The target is the C-terminal domain-containing form of large ribosomal subunit protein uL11 from Methanomicrobia: MGTPTTAALIKEALGIEKAKTDSSTDYAGDISIERIKEIANKKRGEMLAKTLKSAVKEVIGTCVSMRVKVEGKDAKEIMRDIEAGKYDGVIEK

The starting design is an 88-residue minibinder: SNDDEKEDRLVDQLLRILFNLEDMDPDTAAALFRRFLRRVRKSLSPKVRKKFLKRVLKYLKNFASTLKDEGAKAIVEQFMKDLEKELQ

Here is the predicted structure of the unmutated complex.
């Protein structure tokens, strides 16, 4: 009974109802970094990472396994952008 | 910025392997996971390492359960077995 799983929280954030079933891309949805940050904060004590930035990356790992885009990008692309600091303003605010 | 920073850099390394796993042949994946474990041993004391790897194992169980690619899933499950041995 603990906190919902990361996958469940991602689904909740997406409001998945089969509304985004683009067969050309095989992606289940698209989530913002802000929503990922909210999920990471809810699960901070249960996450592998100790910092928020790394916890955000950890949530994105679940997006990868679920085939969910982040900020309209594939998870590999968003990971590079986060490591380059492109989203530090969003993550740190 | 001590053990927490080291752990987060190790988490980043692990996630990079997992993010690219579907595009990776099994031998390359196994080599990268082995390199990850070497870095864990080098970076963390035995007590901290044991706690960290238990958390990694818990994370991987969830990751594998949601992973759709069966080849990638099998690779992760093998790494989980290696972690269980490391924790003994």
């Amino acid at each position: 009974m603990g906190t919902p799983t990361t996958a469940a929280l991602i689904k909740e954030a997406l409001g998945i109802e089969k509304a985004k079933t683009d067969s050309s891309t095989d992606y289940a949805g698209d989530i913002s970094i802000e929503r990922i940050k909210e999920i990471a904060n809810k699960k901070r004590g249960e996450m592998l990472a100790k910092t928020l930035k790394s916890a955000v990356k950890e949530v994105i790992g679940t997006c990868v396994s679920m085939r969910v885009k982040v900020e309209g990008k594939d998870a590999k692309e968003i990971m590079r952008d986060i490591e380059a600091g492109k989203y530090d303003g969003v993550i740190e605010k | 910025s001590n053990d927490d920073e080291k752990e987060d850099r190790l988490v980043d390394q692990l996630l990079r392997i997992l993010f690219n796993l579907e595009d990776m042949d099994p031998d390359t994946a196994a080599a990268l996971f082995r390199r990850f474990l070497r870095r864990v041993r080098k970076s963390l004391s035995p007590k901290v390492r044991k706690k960290f790897l238990k958390r990694v194992l818990k994370y991987l169980k969830n990751f594998a359960s949601t992973l759709k690619d069966e080849g990638a899933k099998a690779i992760v499950e093998q790494f989980m077995k290696d972690l269980e041995k490391e924790l003994q």

The site runs from the target's Leu48–Thr51 loop, along the helix bearing Lys57, Glu58 and Ser65, to Met79 and Glu83. The binder meets it mainly with helices 1 and 3. All structures and outcomes here are computed, and none has been checked by experiment.

## Step 1: D8L+R55N

Binder Asp8 hydrogen-bonds to target Lys50 and Thr51, and binder Arg55 to the target's Leu48 backbone. What do leucine and asparagine do in their place?

Prediction: The pair is computed to be strongly unfavorable. No reliable bound arrangement emerges, so there are no new contacts to explain why.

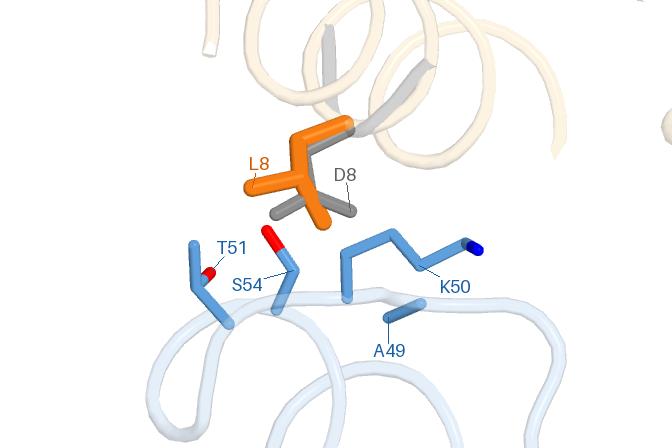
D8L overlaid on the earlier pose, with the old side chain gray, the new one orange, and target Lys50, Thr51 and Ser54 blue. In every panel, a dashed line is a polar contact in that particular model; only those that persist from model to model count as bonds in the text.

## Step 2: D8K+R55G

What if the same two residues, both gripping the target loop, become lysine and glycine?

Prediction: Predicted binding is about unchanged, and the starting design stays. Binder Lys8 sits near the like-charged target Lys57, while Gly55 only grazes target Leu48. The original hydrogen bonds appear dispensable.

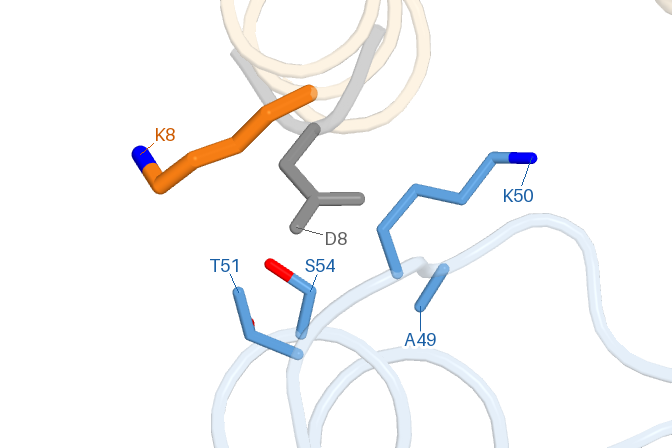
D8K beside target Lys50, Thr51 and Ser54.

## Step 3: R55K

Besides its hydrogen bond, binder Arg55 rests against target Leu48, near the positive target Lys50. How does lysine compare?

Prediction: R55K is predicted to improve binding and becomes the current lead. Lys55 keeps the packing and the nearby like charge but loses the hydrogen bond, and binder Glu7 now meets target Lys50. The slimmer side chain may let its neighbors settle against the loop.

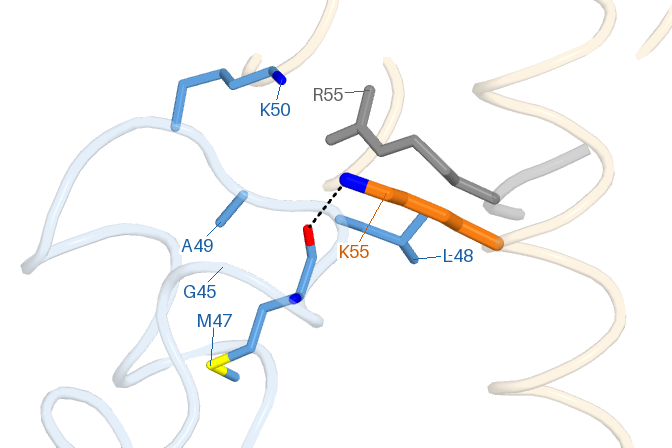
R55K beside target Gly45, Leu48 and Lys50.

## Step 4: K55M+V56F+L67W

Binder Lys55 and Val56 touch target Leu48, and binder Leu67 touches target Ser65. Does more hydrophobic bulk matter?

Prediction: The set is computed to be roughly neutral and is not kept. Met55 spreads across target Glu46, Met47 and Leu48, while the aromatic rings find no new partners.

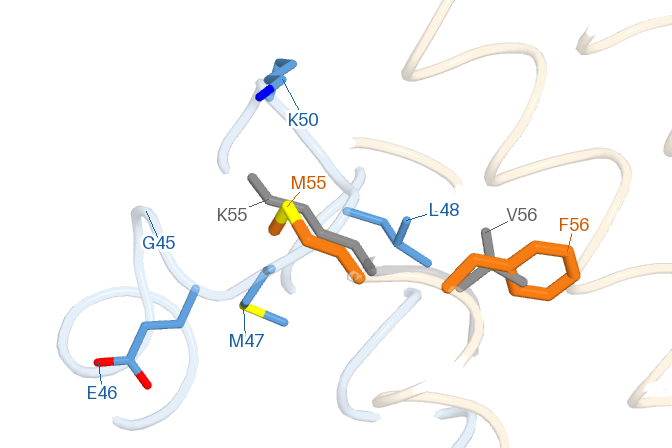
K55M+V56F beside target Glu46, Met47 and Leu48.

## Step 5: R16H+V56I+K68L

Binder Arg16 forms a salt bridge with target Glu83, while binder Val56 and Lys68 lie against target Leu48 and Arg67, respectively. What follows from replacing all three?

Prediction: Predicted binding is reduced. Ile56 and Leu68 keep those partners, but His16 hardly reaches target Glu83, and binder Phe19, Phe52 and Thr66 each lose some packing. The missing bridge may contribute, though it is not tested alone.

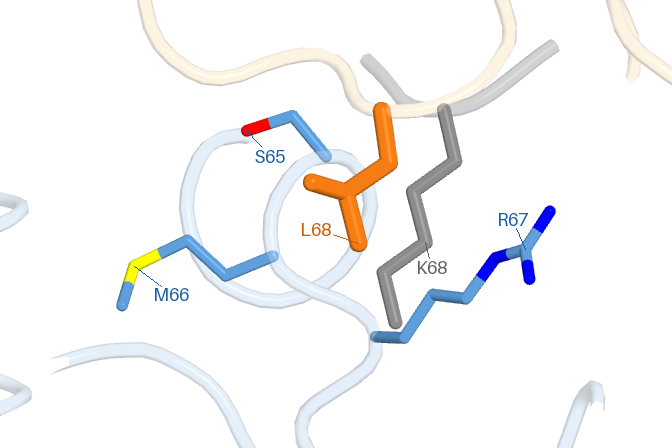
K68L beside target Ser65, Met66 and Arg67.

## Step 6: D4E+N62Q

Binder Asp4 touches target Lys50, and binder Asn62 brushes target Thr5. What does lengthening each by a carbon do?

Prediction: Modelled binding barely moves, so the current lead stands. Glu4 keeps the same contact, and Gln62 only skims target Thr5 and Thr6.

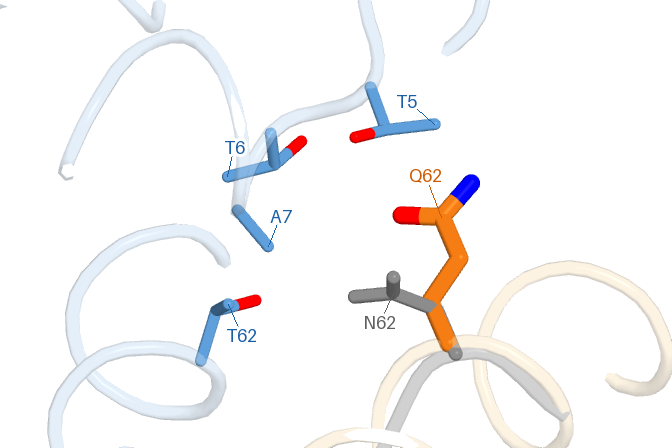
N62Q beside target Thr5, Thr6 and Ala7.

## Step 7: D8L+F19M

Binder Asp8 holds the target loop, and binder Phe19 covers a patch including target Ile60, Val64 and Met79. How do leucine and methionine fare?

Prediction: Together they are predicted to weaken binding severely, and the binder cannot be placed with confidence. D8L also appears in step 1, which casts suspicion on a greasy side chain beside the loop's polar groups without proving it responsible.

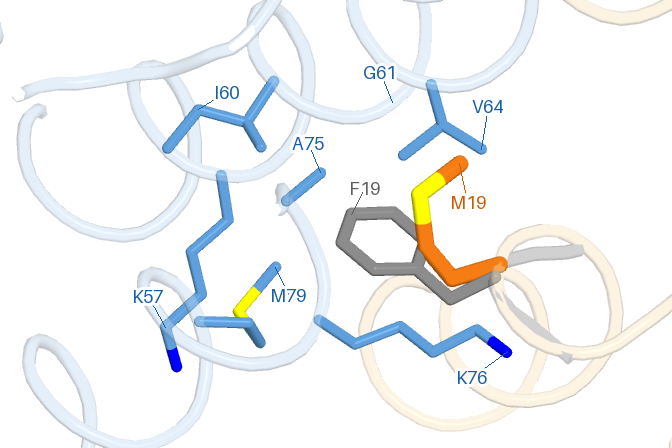
F19M overlaid on the earlier pose, beside target Ile60, Val64 and Met79.

## Step 8: D12Y+F19L

Binder Asp12 pairs with target Lys57, and binder Phe19 fills its largely hydrophobic patch. What happens with tyrosine and leucine?

Prediction: Predicted binding stays about level, and neither is retained. Leu19 touches only target Val64 and Met79, while Tyr12 lies on target Met79 and Glu83. The salt bridges from binder positions 12 and 16 disappear, perhaps offset by the tyrosine's packing.

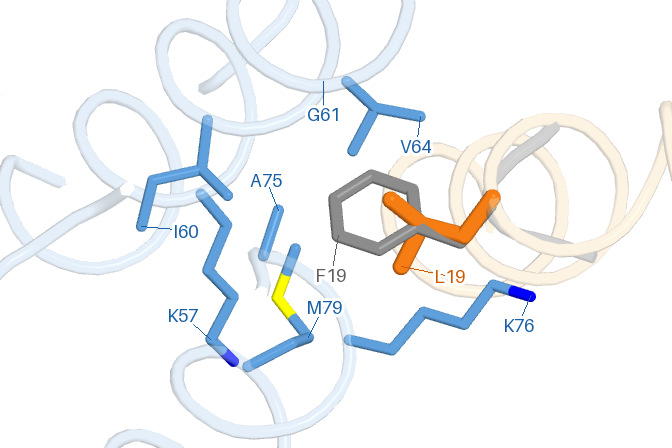
F19L beside target Ile60, Val64 and Met79.

## Step 9: L15V+N62D+T66V

Binder Leu15 leans on target Lys57 and Glu58, and binder Asn62 scarcely reaches target Thr5. Binder Thr66 hydrogen-bonds to target Ser65 and touches target Met66. What do these modest substitutions bring?

Prediction: The trio is predicted to strengthen binding and is carried forward. Asp62 hydrogen-bonds to the backbone of target Thr6 and Ala7, Val66 nestles against target Ala7 and Met66, and Val15 makes only faint contact. Binder Lys55 and Phe63 gain hydrogen bonds to target Gly45 and Ser65, respectively. Aspartate plausibly suits the free backbone NH groups at the start of a target helix, but the credit belongs to the set.

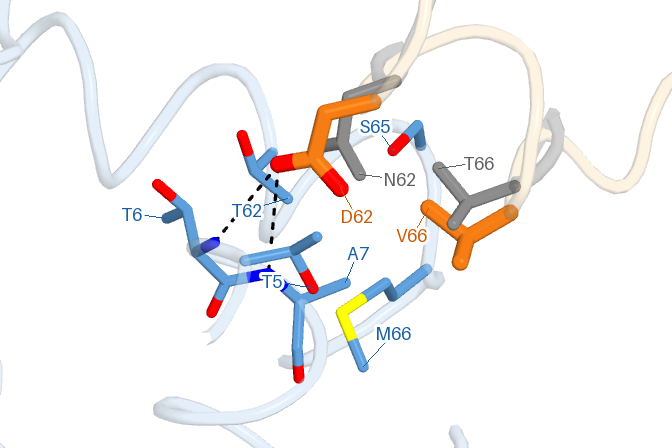
N62D+T66V beside target Thr6, Ala7, Ser65 and Met66.

## Step 10: V11S+F19V

Binder Val11 sits against target Leu48 and Ala49, and binder Phe19 still spans the patch around target Val64. What if both shrink?

Prediction: Predicted binding is improved, making this the current lead. Ser11 keeps the loop contacts and adds a hydrogen bond to target Glu58, which binder Val15 now also touches. Val19 retains only target Val64. The new bond, a closer fit of helix 1, or both may outweigh the lost aromatic packing.

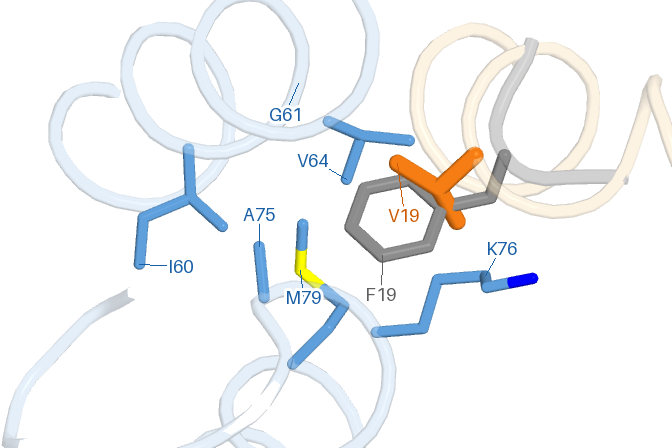
F19V beside target Ile60, Val64 and Met79.

## Step 11: D62E+L67Q

Binder Asp62 engages the backbone of target Thr6 and Ala7, while binder Leu67 touches target Ser65 and bonds to it through its own backbone. How do glutamate and glutamine compare?

Prediction: The computed effect is negligible, and the current lead stays. Glu62 preserves the backbone bonds and adds one to target Thr5. Gln67 keeps its packing without the hydrogen bond, and binder Val66 leaves target Ala7, so gains and losses may cancel.

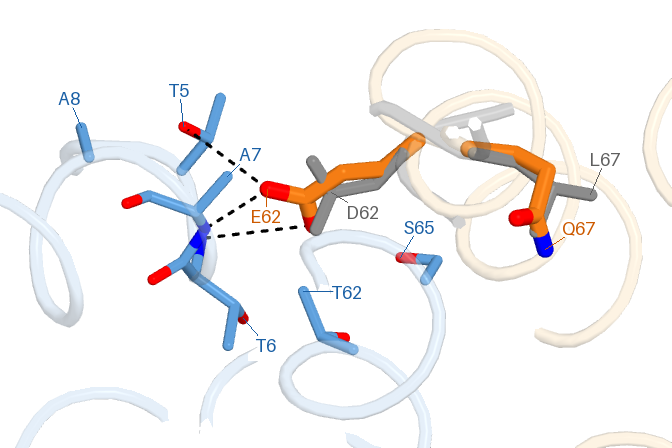
D62E+L67Q beside target Thr5, Thr6, Ala7 and Ser65.

## Step 12: E7W

Binder Glu7 now forms a salt bridge with target Lys50. What does tryptophan do here?

Prediction: E7W is predicted to impair binding. Trp7 touches target Lys50 and hydrogen-bonds to the target's Leu48 backbone, while binder Asp4 takes over the bridge. However, binder Ser11 and Val15 lose their hold on target Glu58, suggesting that the large ring unseats helix 1.

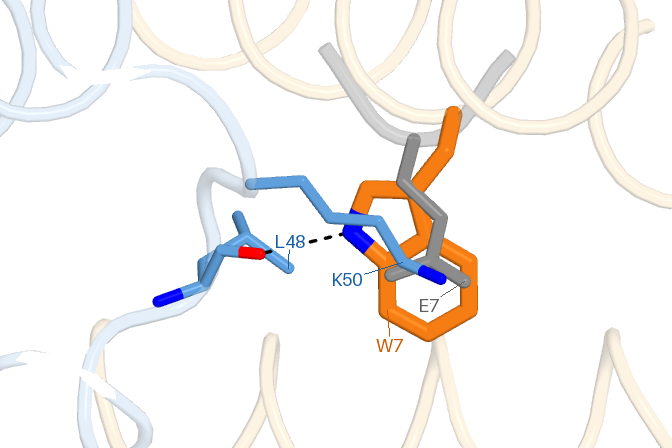
E7W beside target Leu48 and Lys50.

## Step 13: K55T+F63K

Binder Lys55 hydrogen-bonds to the target's Gly45 backbone, and binder Phe63 lies over target Gly61 and Ser65. What comes of threonine and lysine?

Prediction: This combination is computed to be unfavorable. Thr55 shifts to target Met47 and Leu48, and Lys63 hydrogen-bonds to target Gly61 and Ser65 without the ring's packing. Binder Asp62 and Leu67 also lose hydrogen bonds. A ring may better suit the flat surface at the glycine, though either substitution could be responsible.

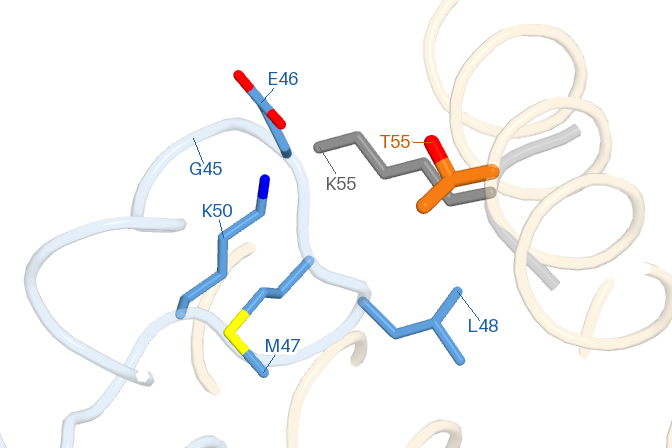
K55T beside target Gly45, Met47 and Leu48.

## Step 14: S11Y+K55I+D62S

Binder Ser11, Lys55 and Asp62 hydrogen-bond to target Glu58, Gly45 and the Thr6–Ala7 backbone, respectively. What if all three change?

Prediction: Predicted binding is sharply reduced, with no dependable model of the complex. Tyrosine may crowd the space serine occupies, but no contacts are available to separate the causes.

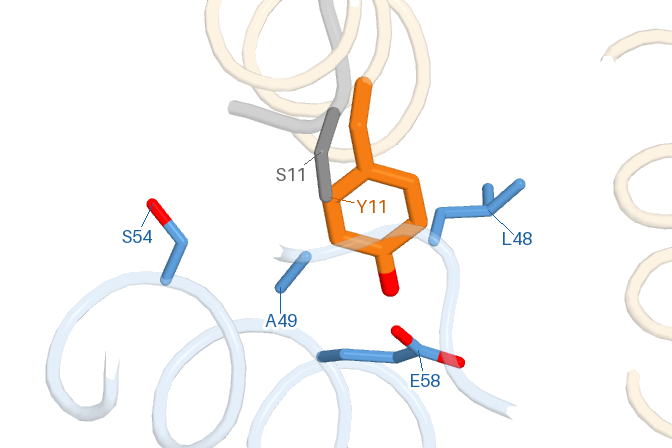
S11Y beside target Leu48, Ala49, Ser54 and Glu58.

## Step 15: D8T

Binder Asp8 bonds to target Lys50 and Thr51 and touches target Ser54. How does threonine behave?

Prediction: Binding is computed to be essentially unchanged, and Asp8 stays. Thr8 keeps just the bond to the target's Lys50 backbone, so negative charge seems optional here.

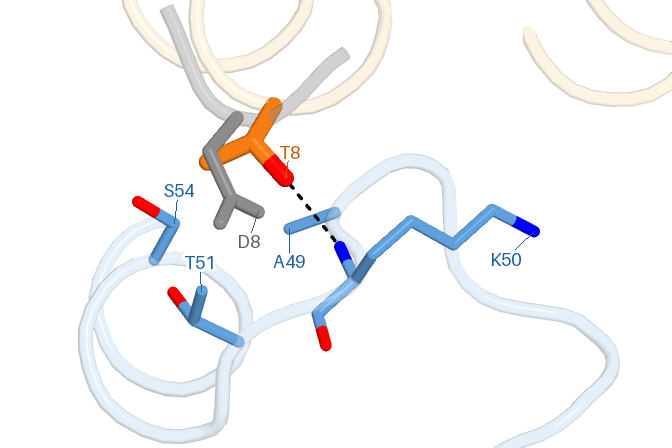
D8T beside target Lys50, Thr51 and Ser54.

## Step 16: Y59F+D62F+K68N

Binder Tyr59 touches target Leu48 and bonds to the target's Glu58 backbone. Binder Asp62 holds target Thr6 and Ala7, and binder Lys68 hovers near target Arg67. What is the effect of replacing them?

Prediction: The set is predicted to weaken binding. Phe59 contacts target Glu58 and Gly61, Phe62 contacts target Ala7, Thr62 and Met66, and Asn68 remains peripheral. Hydrogen bonds vanish at binder positions 11, 59, 62 and 63, and the new packing apparently cannot compensate.

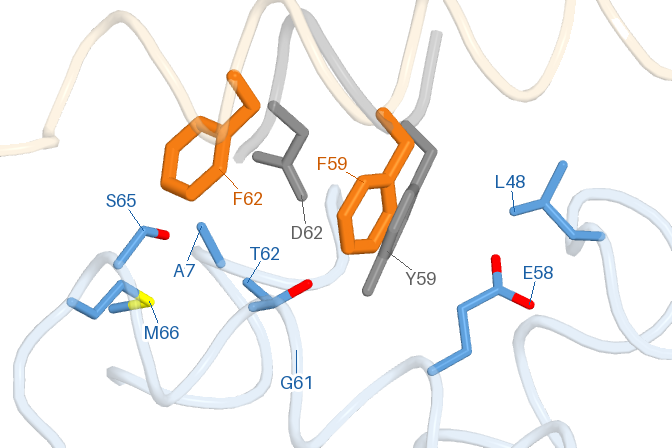
Y59F+D62F beside target Ala7, Glu58, Gly61 and Met66.

## Step 17: D4Q+L67S

Binder Asp4 and Leu67 touch target Lys50 and Ser65 at opposite ends of the interface. Do glutamine and serine make a difference?

Prediction: Little changes in predicted binding, and neither is adopted. Gln4 still meets target Lys50, and Ser67 keeps the backbone hydrogen bond to target Ser65, which seems not to need leucine.

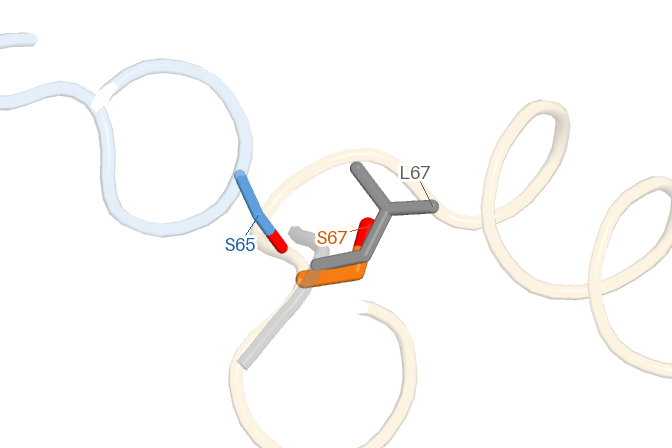
L67S beside target Ser65.

## Step 18: E7Q+Q78S

Binder Glu7 pairs with target Lys50, while binder Gln78, on helix 4, has no lasting target contact. What happens with glutamine and serine?

Prediction: The pair is computed to be about neutral and is left out. Gln7 rests on target Lys50 without a salt bridge, and Ser78 finds no steady partner. This points to bulk, more than lost charge, as the problem with E7W.

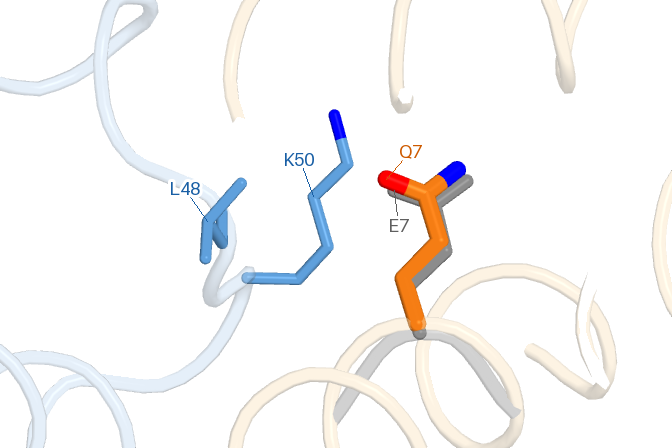
E7Q beside target Leu48 and Lys50.

## The final design

The best design comes from step 10 and carries V11S+L15V+F19V+R55K+N62D+T66V: SNDDEKEDRLSDQLVRILVNLEDMDPDTAAALFRRFLRRVRKSLSPKVRKKFLKKVLKYLKDFASVLKDEGAKAIVEQFMKDLEKELQ

Its predicted binding is greatly improved over the start, and its interface is modelled with confidence.

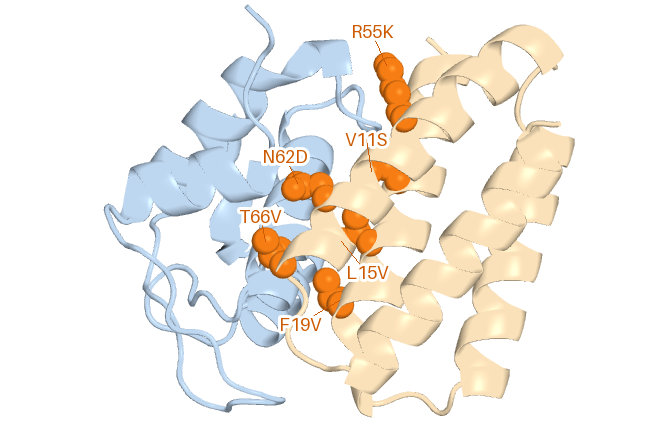
The final complex, with the target pale blue, the binder pale orange and the substituted side chains as orange spheres.

## What this target wants

On binder helix 1, the predictions favor small side chains at the center: Ser11 bonding to target Glu58, Val15 against target Glu58 and Met79, and Val19 on target Val64. These arrive in combinations, so their individual worth is uncertain. Around them, binder Glu7, Asp12, Arg16, Glu22 and Asp23 meet opposite charges, though not every bridge appears necessary. Binder position 8 accepts several polar residues.

On binder helix 3, they favor an acidic residue at 62 for the target's Thr6–Ala7 backbone, alongside the small hydrophobic Val66. Lysine is preferred to arginine at 55. Binder Phe52, Val56 and Tyr59 gather around target Leu48, and binder Phe63 covers target Gly61 and Ser65.

The predictions argue most directly against tryptophan at binder position 7. Combined substitutions also counsel against leucine at 8, tyrosine at 11, histidine at 16, lysine at 63, and giving up the hydrogen bonds at 59 and 62. Overall, they favor compact side chains and well-placed hydrogen bonds over added hydrophobic bulk.